User: The target is the AbiEi antitoxin C-terminal domain-containing protein from Actinopolyspora: MSGKAERILPRHRCDPELLRAVRAAGALPRKSIRARFGQRRLSAALAGGELAAPWPGVLVPAESLHEPRTRALAALTWGAPGAVLSGPTALAVHGCAPVPSETHITVFHDRRPPRGSRLVVRQSRVRESEVVELDGLRTQVLDVALAEVLCTAGDATFASACLRRALSALTPAAAEQLGELVRGRVAARADRRGTRRALALLRSDHRAGTVLGGGADQRHGPRLVQGRVRSFST
The starting design is an 80-residue minibinder: MSIKEKLEEAVKKIEEEIEKAIEAGEYSEEKRKEIVLEYMKEVLKDLDPILRSVLKSLLYNYLEAGALEEFVKIFLKFIE

Folding the sequences together gives this model.
């Protein structure tokens, strides 16, 4: 028998405007929801299981908590303002790598990621010229992401595969330009570690890219997870 | 409307907006860059993610060099 302590909260648990706002954004700061809707409505949505917190300070729709897109949006929300998906995560958004188990993000603040968050955080200034929005995700432009991974990934085979995947998705002329852009990004990095390896990989995969030519490229489809582009475009 | 037609329309609009800014006494290098980026963003948004990234990075490089016409030629080459 349910007692008084288990009585249903006021109808604030069912505020459709709150849920609609969180679903439209995909992820929102807890404080923004509280400021707009008040603590009572926020508490009701949480108690009703309609929202989830992947970590403190960020709320997402409970039904999407485990979706890669929701995790990316939550990371960008945590890192705001100015956060950008980076490295292997940025490559995955471009379709050049599998979705990593951890979310890679670059932020301009010195906050540490929550324990157990599965965030890999790099602190660096992010310029608007280095950002592209892909299906609502602030993401490193491809040449920046490739330069970072070519220089810093522990597995050179993984880095090379990402580069080849990107080059093969382009005509020979566009692939040539991407190679030059990546080389320029590598040359401009203040941290010189890994630049020799990155340049060597660019020389090797540049030849492979030009040999591949512009034939029909069936790899435009689902390269990571079936419907990768569509899951980010919901 | 094709990507080529969108690009050509964007170039026309950019030229019109720059002329308006000059006539209003509001022209500056920062205003020119702002106008170009606004209209090119619309053209780029319909491209696949990889090509959009490549062209965005090229756009910024050529915009810094004041070479918008050369960027347009490269863009046209990429989309045939």
């Amino acid at each position: 028998m349910s007692g008084k302590a288990e009585r249903i909260l006021p109808r604030h648990r069912c505020d459709p405007e709150l849920l609609r706002a969180v679903r439209a954004a995909g992820a929102l700061p807890r404080k923004s929801i509280r400021a707009r809707f008040g603590q009572r409505r926020l508490s009701a949505a949480l108690a009703g299981g309609e929202l989830a917190a992947p970590w403190p300070g960020v709320l997402v729709p409970a039904e999407s908590l485990h979706e890669p897109r929701t995790r990316a949006l939550a990371a960008l929300t945590w890192g705001a303002p100015g956060a950008v998906l980076s490295g292997p995560t940025a490559l995955a958004v471009h379709g050049c790598a599998p979705v990593p188990s951890e979310t890679h993000i670059t932020v301009f603040h010195d906050r540490r990621p929550p324990r157990g968050s599965r965030l890999v955080v790099r602190q660096s200034r992010v310029r608007e010229s280095e950002v592209v929005e892909l299906d609502g995700l602030r993401t490193q432009v491809l040449d920046v992401a490739l330069a970072e991974v070519l220089c810093t990934a522990g597995d050179a085979t993984f880095a090379s595969a990402c580069l080849r995947r990107a080059l093969s998705a382009l005509t020979p002329a566009a692939a040539e330009q991407l190679g030059e852009l990546v080389r320029g990004r590598v040359a401009a990095r203040a941290d010189r570690r890994g630049t020799r390896r990155a340049l060597a990989l660019l020389r090797s995969d540049h030849r492979a890219g030009t040999v591949l030519g512009g034939g029909a490229d069936q790899r435009h489809g689902p390269r990571l997870v079936q419907g990768r582009v569509r899951s980010f475009s919901t | 409307m094709s990507i080529k037609e969108k690009l050509e329309e964007a170039v026309k609009k950019i030229e019109e907006e720059i002329e308006k800014a000059i006539e209003a006494g509001e022209y500056s290098e920062e205003k020119r860059k702002e106008i170009v980026l606004e209209y090119m963003k619309e053209v780029l948004k319909d491209l696949d993610p990889i090509l959009r990234s490549v062209l965005k990075s090229l756009l910024y490089n050529y915009l810094e060099a004041g070479a918008l016409e050369e960027f347009v030629k490269i863009f046209l080459k990429f989309i045939e």
Where do they meet?

Expert: Binder helix 3 lies across the target's Val131 to Leu134 strand, His94, Leu142, Asp143 and the stretch from Leu170 to Leu181, which helix 4 also touches. Every structure, gain, loss and neutral effect here is computed, not measured.

User: The first round puts glutamate in place of Leu58, which touches target Gln177 and Leu181, and glutamine in place of Phe78, which touches target Ala173, Ala174 and Gln177. Does this improve, impair or maintain binding?

Expert: It greatly impairs predicted binding. Both positions keep their neighbours, and Gln78 adds a backbone hydrogen bond to target Thr171. Charge beside Leu181 may be costly, but neither edit is isolated.

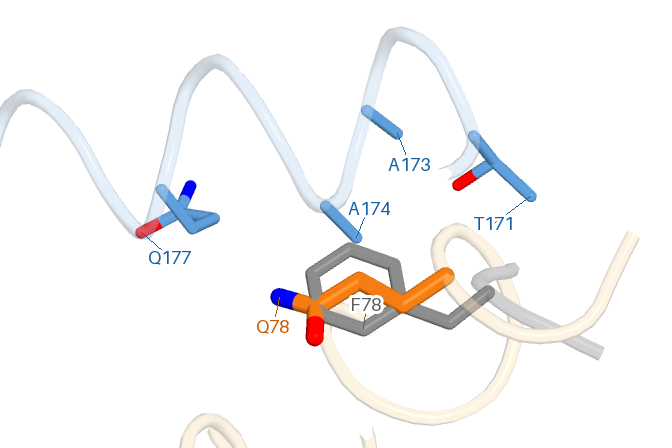
Glutamine (orange) in place of Phe78 (gray), with target Thr171, Ala173, Ala174 and Gln177 (blue). Each close-up shows one of several predicted models, with close polar atoms joined by dashes; only those that persist from model to model count as bonds in the text.

User: Binder Lys56 touches target Val131 and hydrogen-bonds to its backbone. With serine in its place, is affinity gained or lost?

Expert: Much predicted affinity is lost. Serine only grazes target Val132, and the binder shifts, shedding contacts at its Pro49 and Ile50. Serine is probably too short.

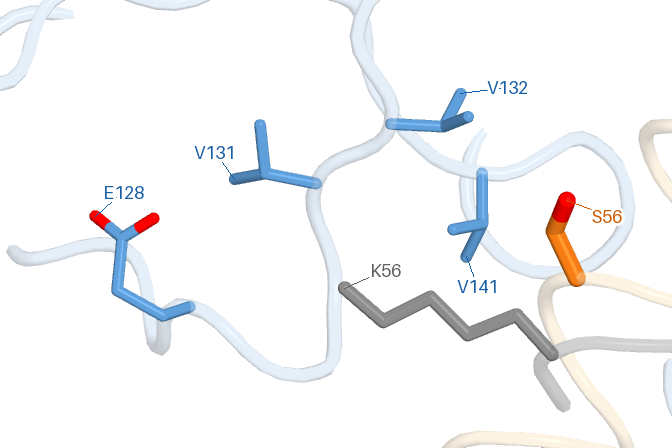
Serine in place of Lys56, with target Val131 and Val132.

User: How does asparagine in place of that same Lys56 affect affinity?

Expert: Computed affinity falls sharply. The Val131 bond again disappears and the binder moves, suggesting that polarity cannot substitute for reach.

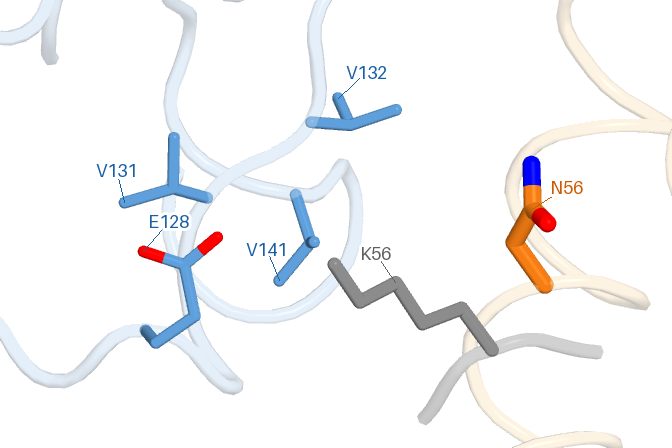
Asparagine in place of Lys56, with target Val131 and Val132.

User: Is binding favoured by histidine in place of Lys56, plus valine in place of Ile14, which has no lasting target contact?

Expert: The pair disfavours modelled binding. Histidine rests against target Val132 without the Val131 bond, a plausible cause, though binder Val14 may contribute.

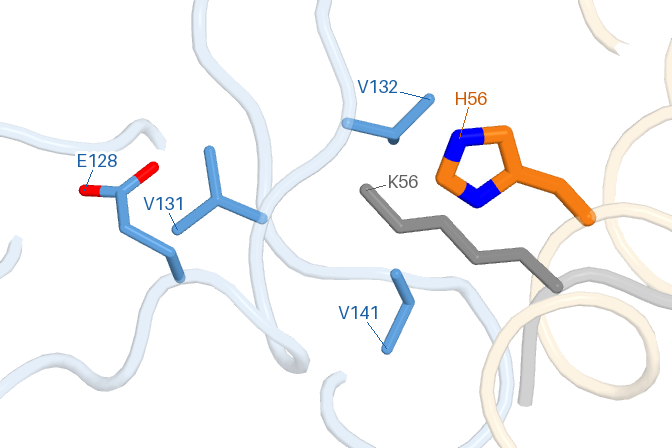
Histidine in place of Lys56, with target Val131 and Val132.

User: Estimate the effect of phenylalanine in place of Leu58, beside target Gln177 and Leu181.

Expert: It is expected to impair binding severely. The ring keeps both neighbours, but the binder shifts and its Ile50 leaves target His94. The ring may be too bulky.

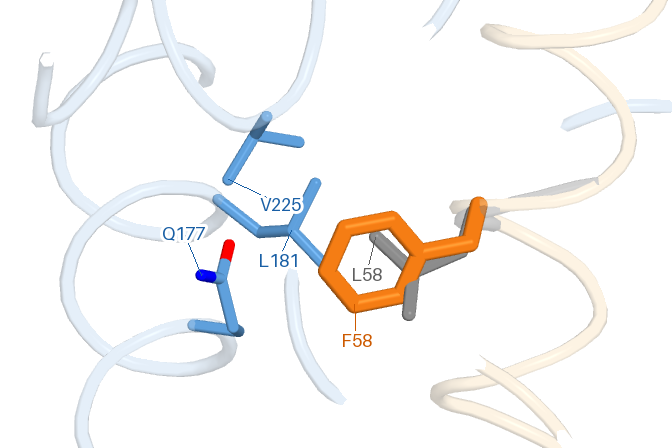
Phenylalanine in place of Leu58, with target Gln177 and Leu181, the old binder overlaid on the new pose.

User: Binder Ser53 hydrogen-bonds to target His94 and the Leu142 backbone. Does valine in its place gain or lose affinity?

Expert: It loses heavily in the predictions, and no reliable placement emerges. Valine lacks the hydroxyl that presumably anchors this spot.

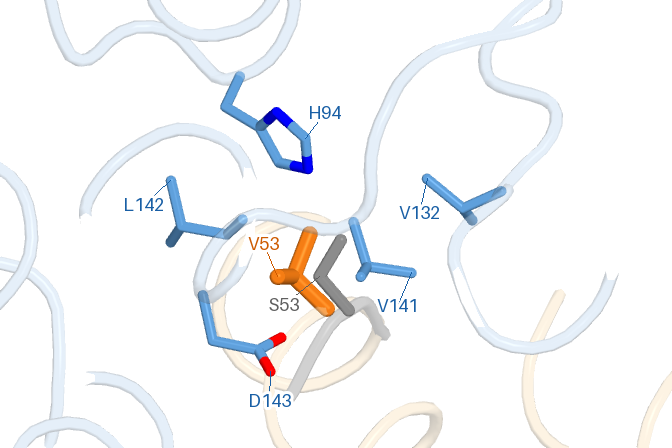
Valine in place of Ser53, overlaid on the earlier pose, with target His94 and Leu142.

User: Evaluate asparagine in place of Glu15 with phenylalanine in place of Ile18. Neither original helix 1 residue steadily touches the target.

Expert: Predicted affinity increases, making this the best design so far. In a shifted pose, Asn15 hydrogen-bonds to the backbone of target Val229, and Phe18 lies against target Arg228. Binder Leu51 also meets target Leu170. Engaging the target's C-terminal tail may help, though neither edit can be credited alone.

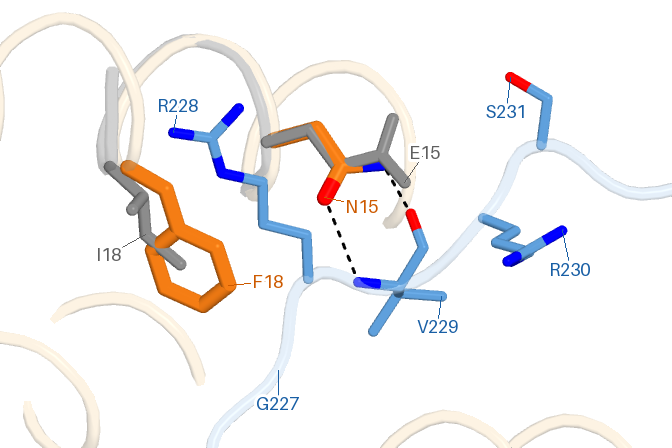
Asparagine and phenylalanine in place of Glu15 and Ile18, with target Arg228 and Val229, the old binder overlaid on the new pose.

User: With those edits carried forward, binder Val11 touches target Val229 and Phe232, and binder Leu76 touches Phe232. Does tryptophan in place of each favour binding?

Expert: Modelled binding is about the same, so neither is kept. Trp11 touches only Phe232 and Trp76 has no stable partner, suggesting that the lost contacts matter little.

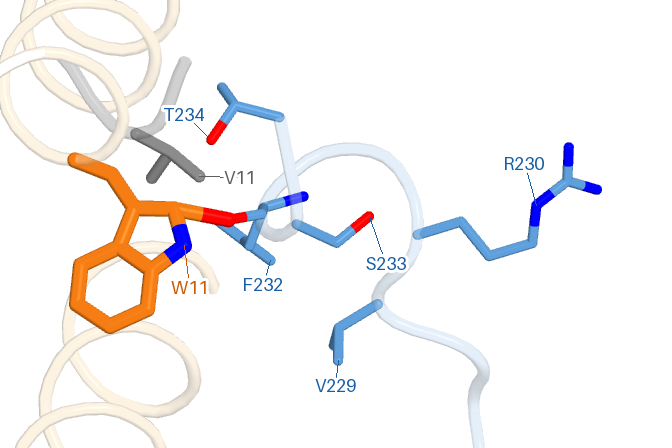
Tryptophan in place of Val11, with target Val229 and Phe232.

User: The next round puts aspartate in place of Glu19, salt-bridged to target Arg228, and methionine in place of Val54, against target Leu178. Is binding improved, impaired or maintained?

Expert: It is predicted to be maintained, and the pair is dropped. The salt bridge goes, while Met54 reaches target Ala174 as well as Leu178. The effects may be small or may cancel.

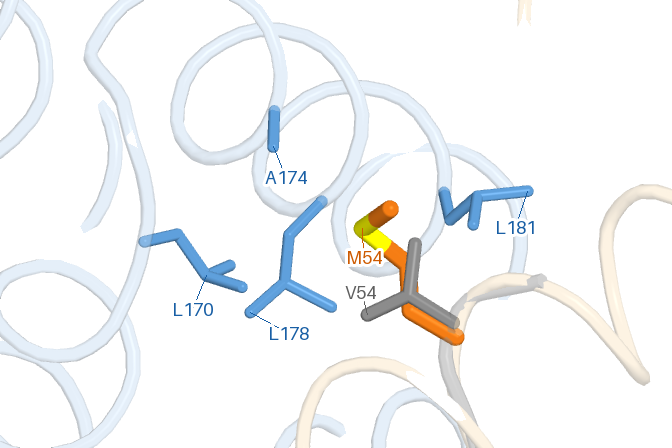
Methionine in place of Val54, with target Ala174 and Leu178, the old binder overlaid on the new pose.

User: Binder loop residue Gly66 brushes target Arg223, Gln226 and Gly227. Does phenylalanine in its place gain or lose affinity?

Expert: It loses computed affinity. The pose changes and the ring finds no steady partner. The loop may need glycine's flexibility.

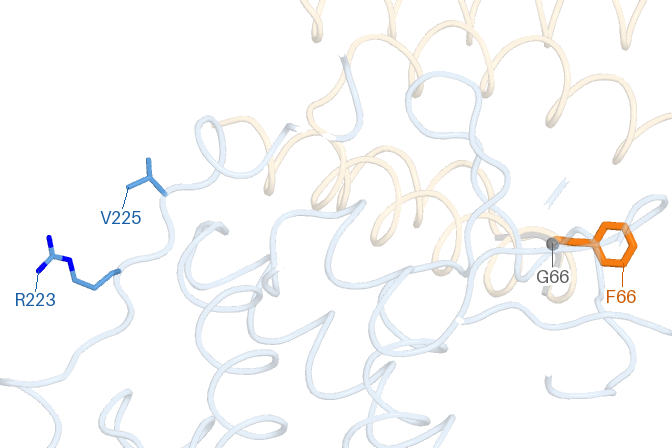
Phenylalanine in place of Gly66, with target Arg223 and Val225.

User: Evaluate alanine in place of Asn15, which bonds to target Val229.

Expert: Predicted affinity shows no discernible change, so Asn15 stays. Alanine loses the contact and the binder shifts. The earlier gain therefore probably owes more to Phe18, or to removing Glu15, than to that bond.

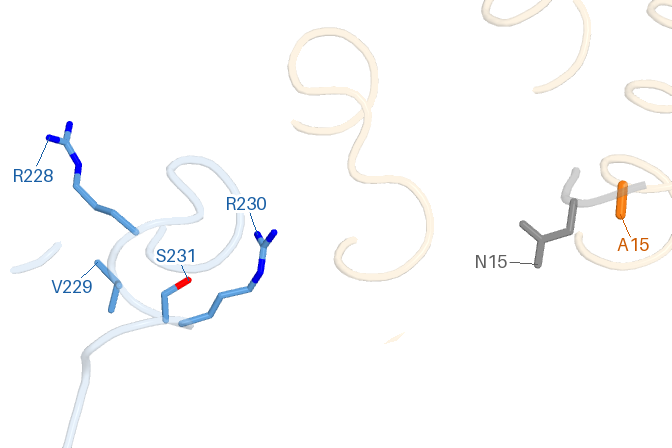
Alanine in place of Asn15, with target Arg228 and Val229.

User: Binder Ser57 hydrogen-bonds to target Asp143 and touches Leu181. Does glutamate in its place favour or disfavour binding?

Expert: It strongly disfavours modelled binding, leaving no dependable pose. A longer, negative side chain probably crowds the site and repels Asp143.

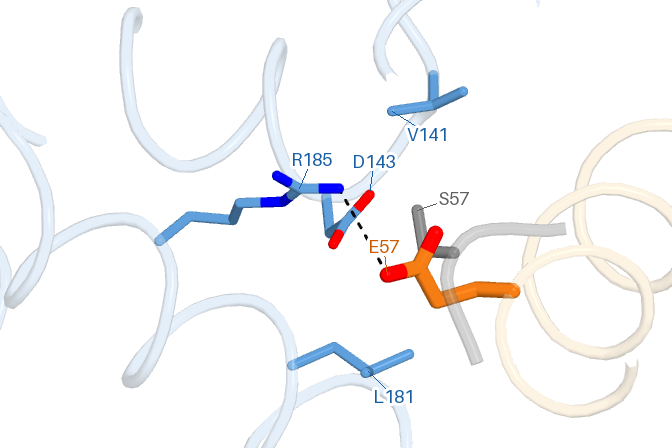
Glutamate in place of Ser57, with target Asp143 and Leu181.

User: What is the estimate for threonine in place of that same Ser57?

Expert: It impairs predicted binding, though less severely. The Asp143 bond and Leu181 contact survive, but the binder moves, perhaps to accommodate the extra methyl group.

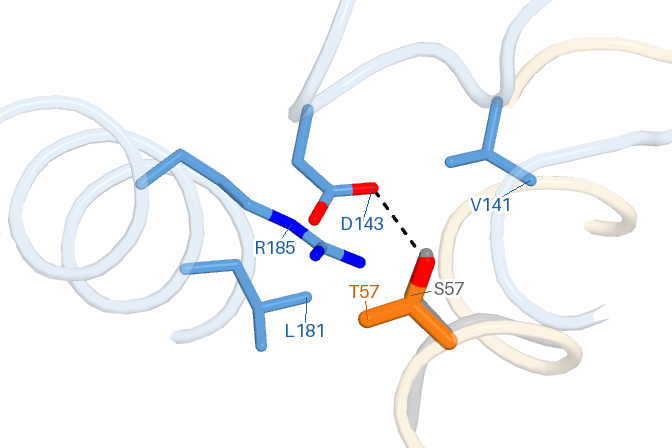
Threonine in place of Ser57, with target Asp143 and Leu181.

User: Binder Ile50 nestles among target His94, Cys96, Leu142 and Leu170. Is affinity gained or lost with threonine in its place?

Expert: Computed affinity is lost. Threonine retains only Leu170, and the shifted binder loses contacts with target Leu134. This largely nonpolar pocket seems to need a larger hydrophobic group.

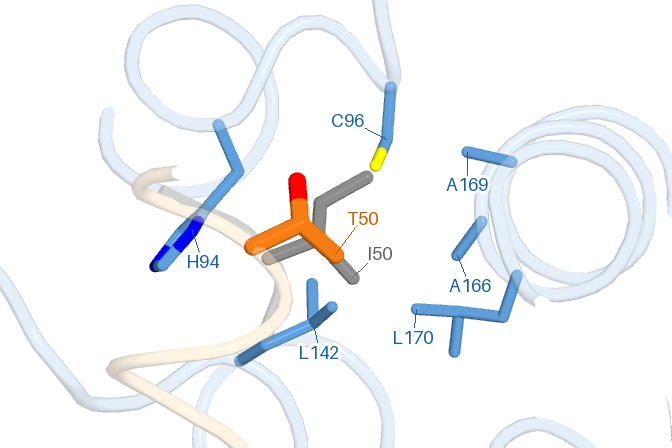
Threonine in place of Ile50, with target His94, Cys96, Leu142 and Leu170.

User: Evaluate serine in place of Phe78, the helix 4 residue against target Ala173, Ala174 and Gln177.

Expert: Predicted affinity increases, and the edit is kept. Ser78 touches Ala174 and makes a backbone hydrogen bond to target Thr171, while binder Ile74 reaches Gln177. A smaller residue may let the helix settle better. Gln78 made the same bond in the first round, hinting that Glu58 caused that loss.

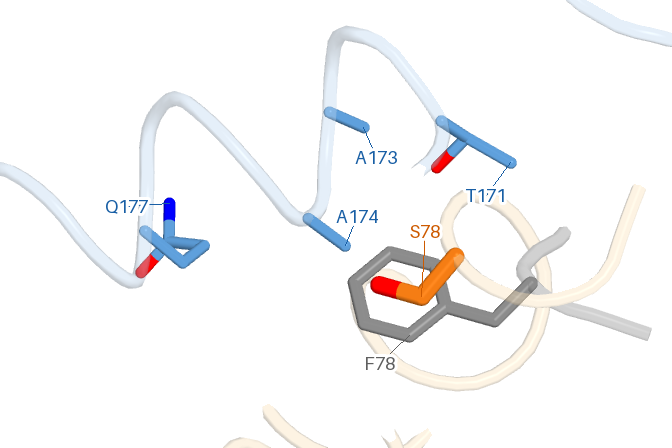
Serine in place of Phe78, with target Thr171, Ala174 and Gln177.

User: Which design is best overall?

Expert: The one with Asn15, Phe18 and Ser78, predicted to bind far better than the start: MSIKEKLEEAVKKINEEFEKAIEAGEYSEEKRKEIVLEYMKEVLKDLDPILRSVLKSLLYNYLEAGALEEFVKIFLKSIE

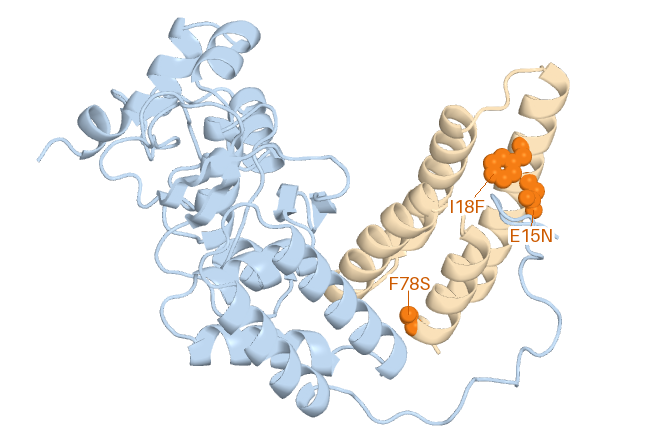
The final complex, with the target pale blue, the binder pale orange and the changed side chains as orange spheres.

User: What does this target want from a binder?

Expert: The predictions favour an interface carried by binder helix 3: hydrophobic Ile50 in the pocket, small hydroxyls at Ser53 and Ser57 for target His94 and Asp143, a long Lys56 reaching the target's Val131 backbone, and leucine at 58. They also favour serine over phenylalanine at binder position 78, and Phe18 with a neutral residue at 15, although the tail contacts are not among those seen in the confidently modelled final interface.

In the binder, they argue against shortening Lys56, making position 50 small and polar, replacing Ser53 with a nonpolar residue, enlarging Ser57, or putting a bulky ring at 58 or 66. Negative charge at 58 is probably best avoided too.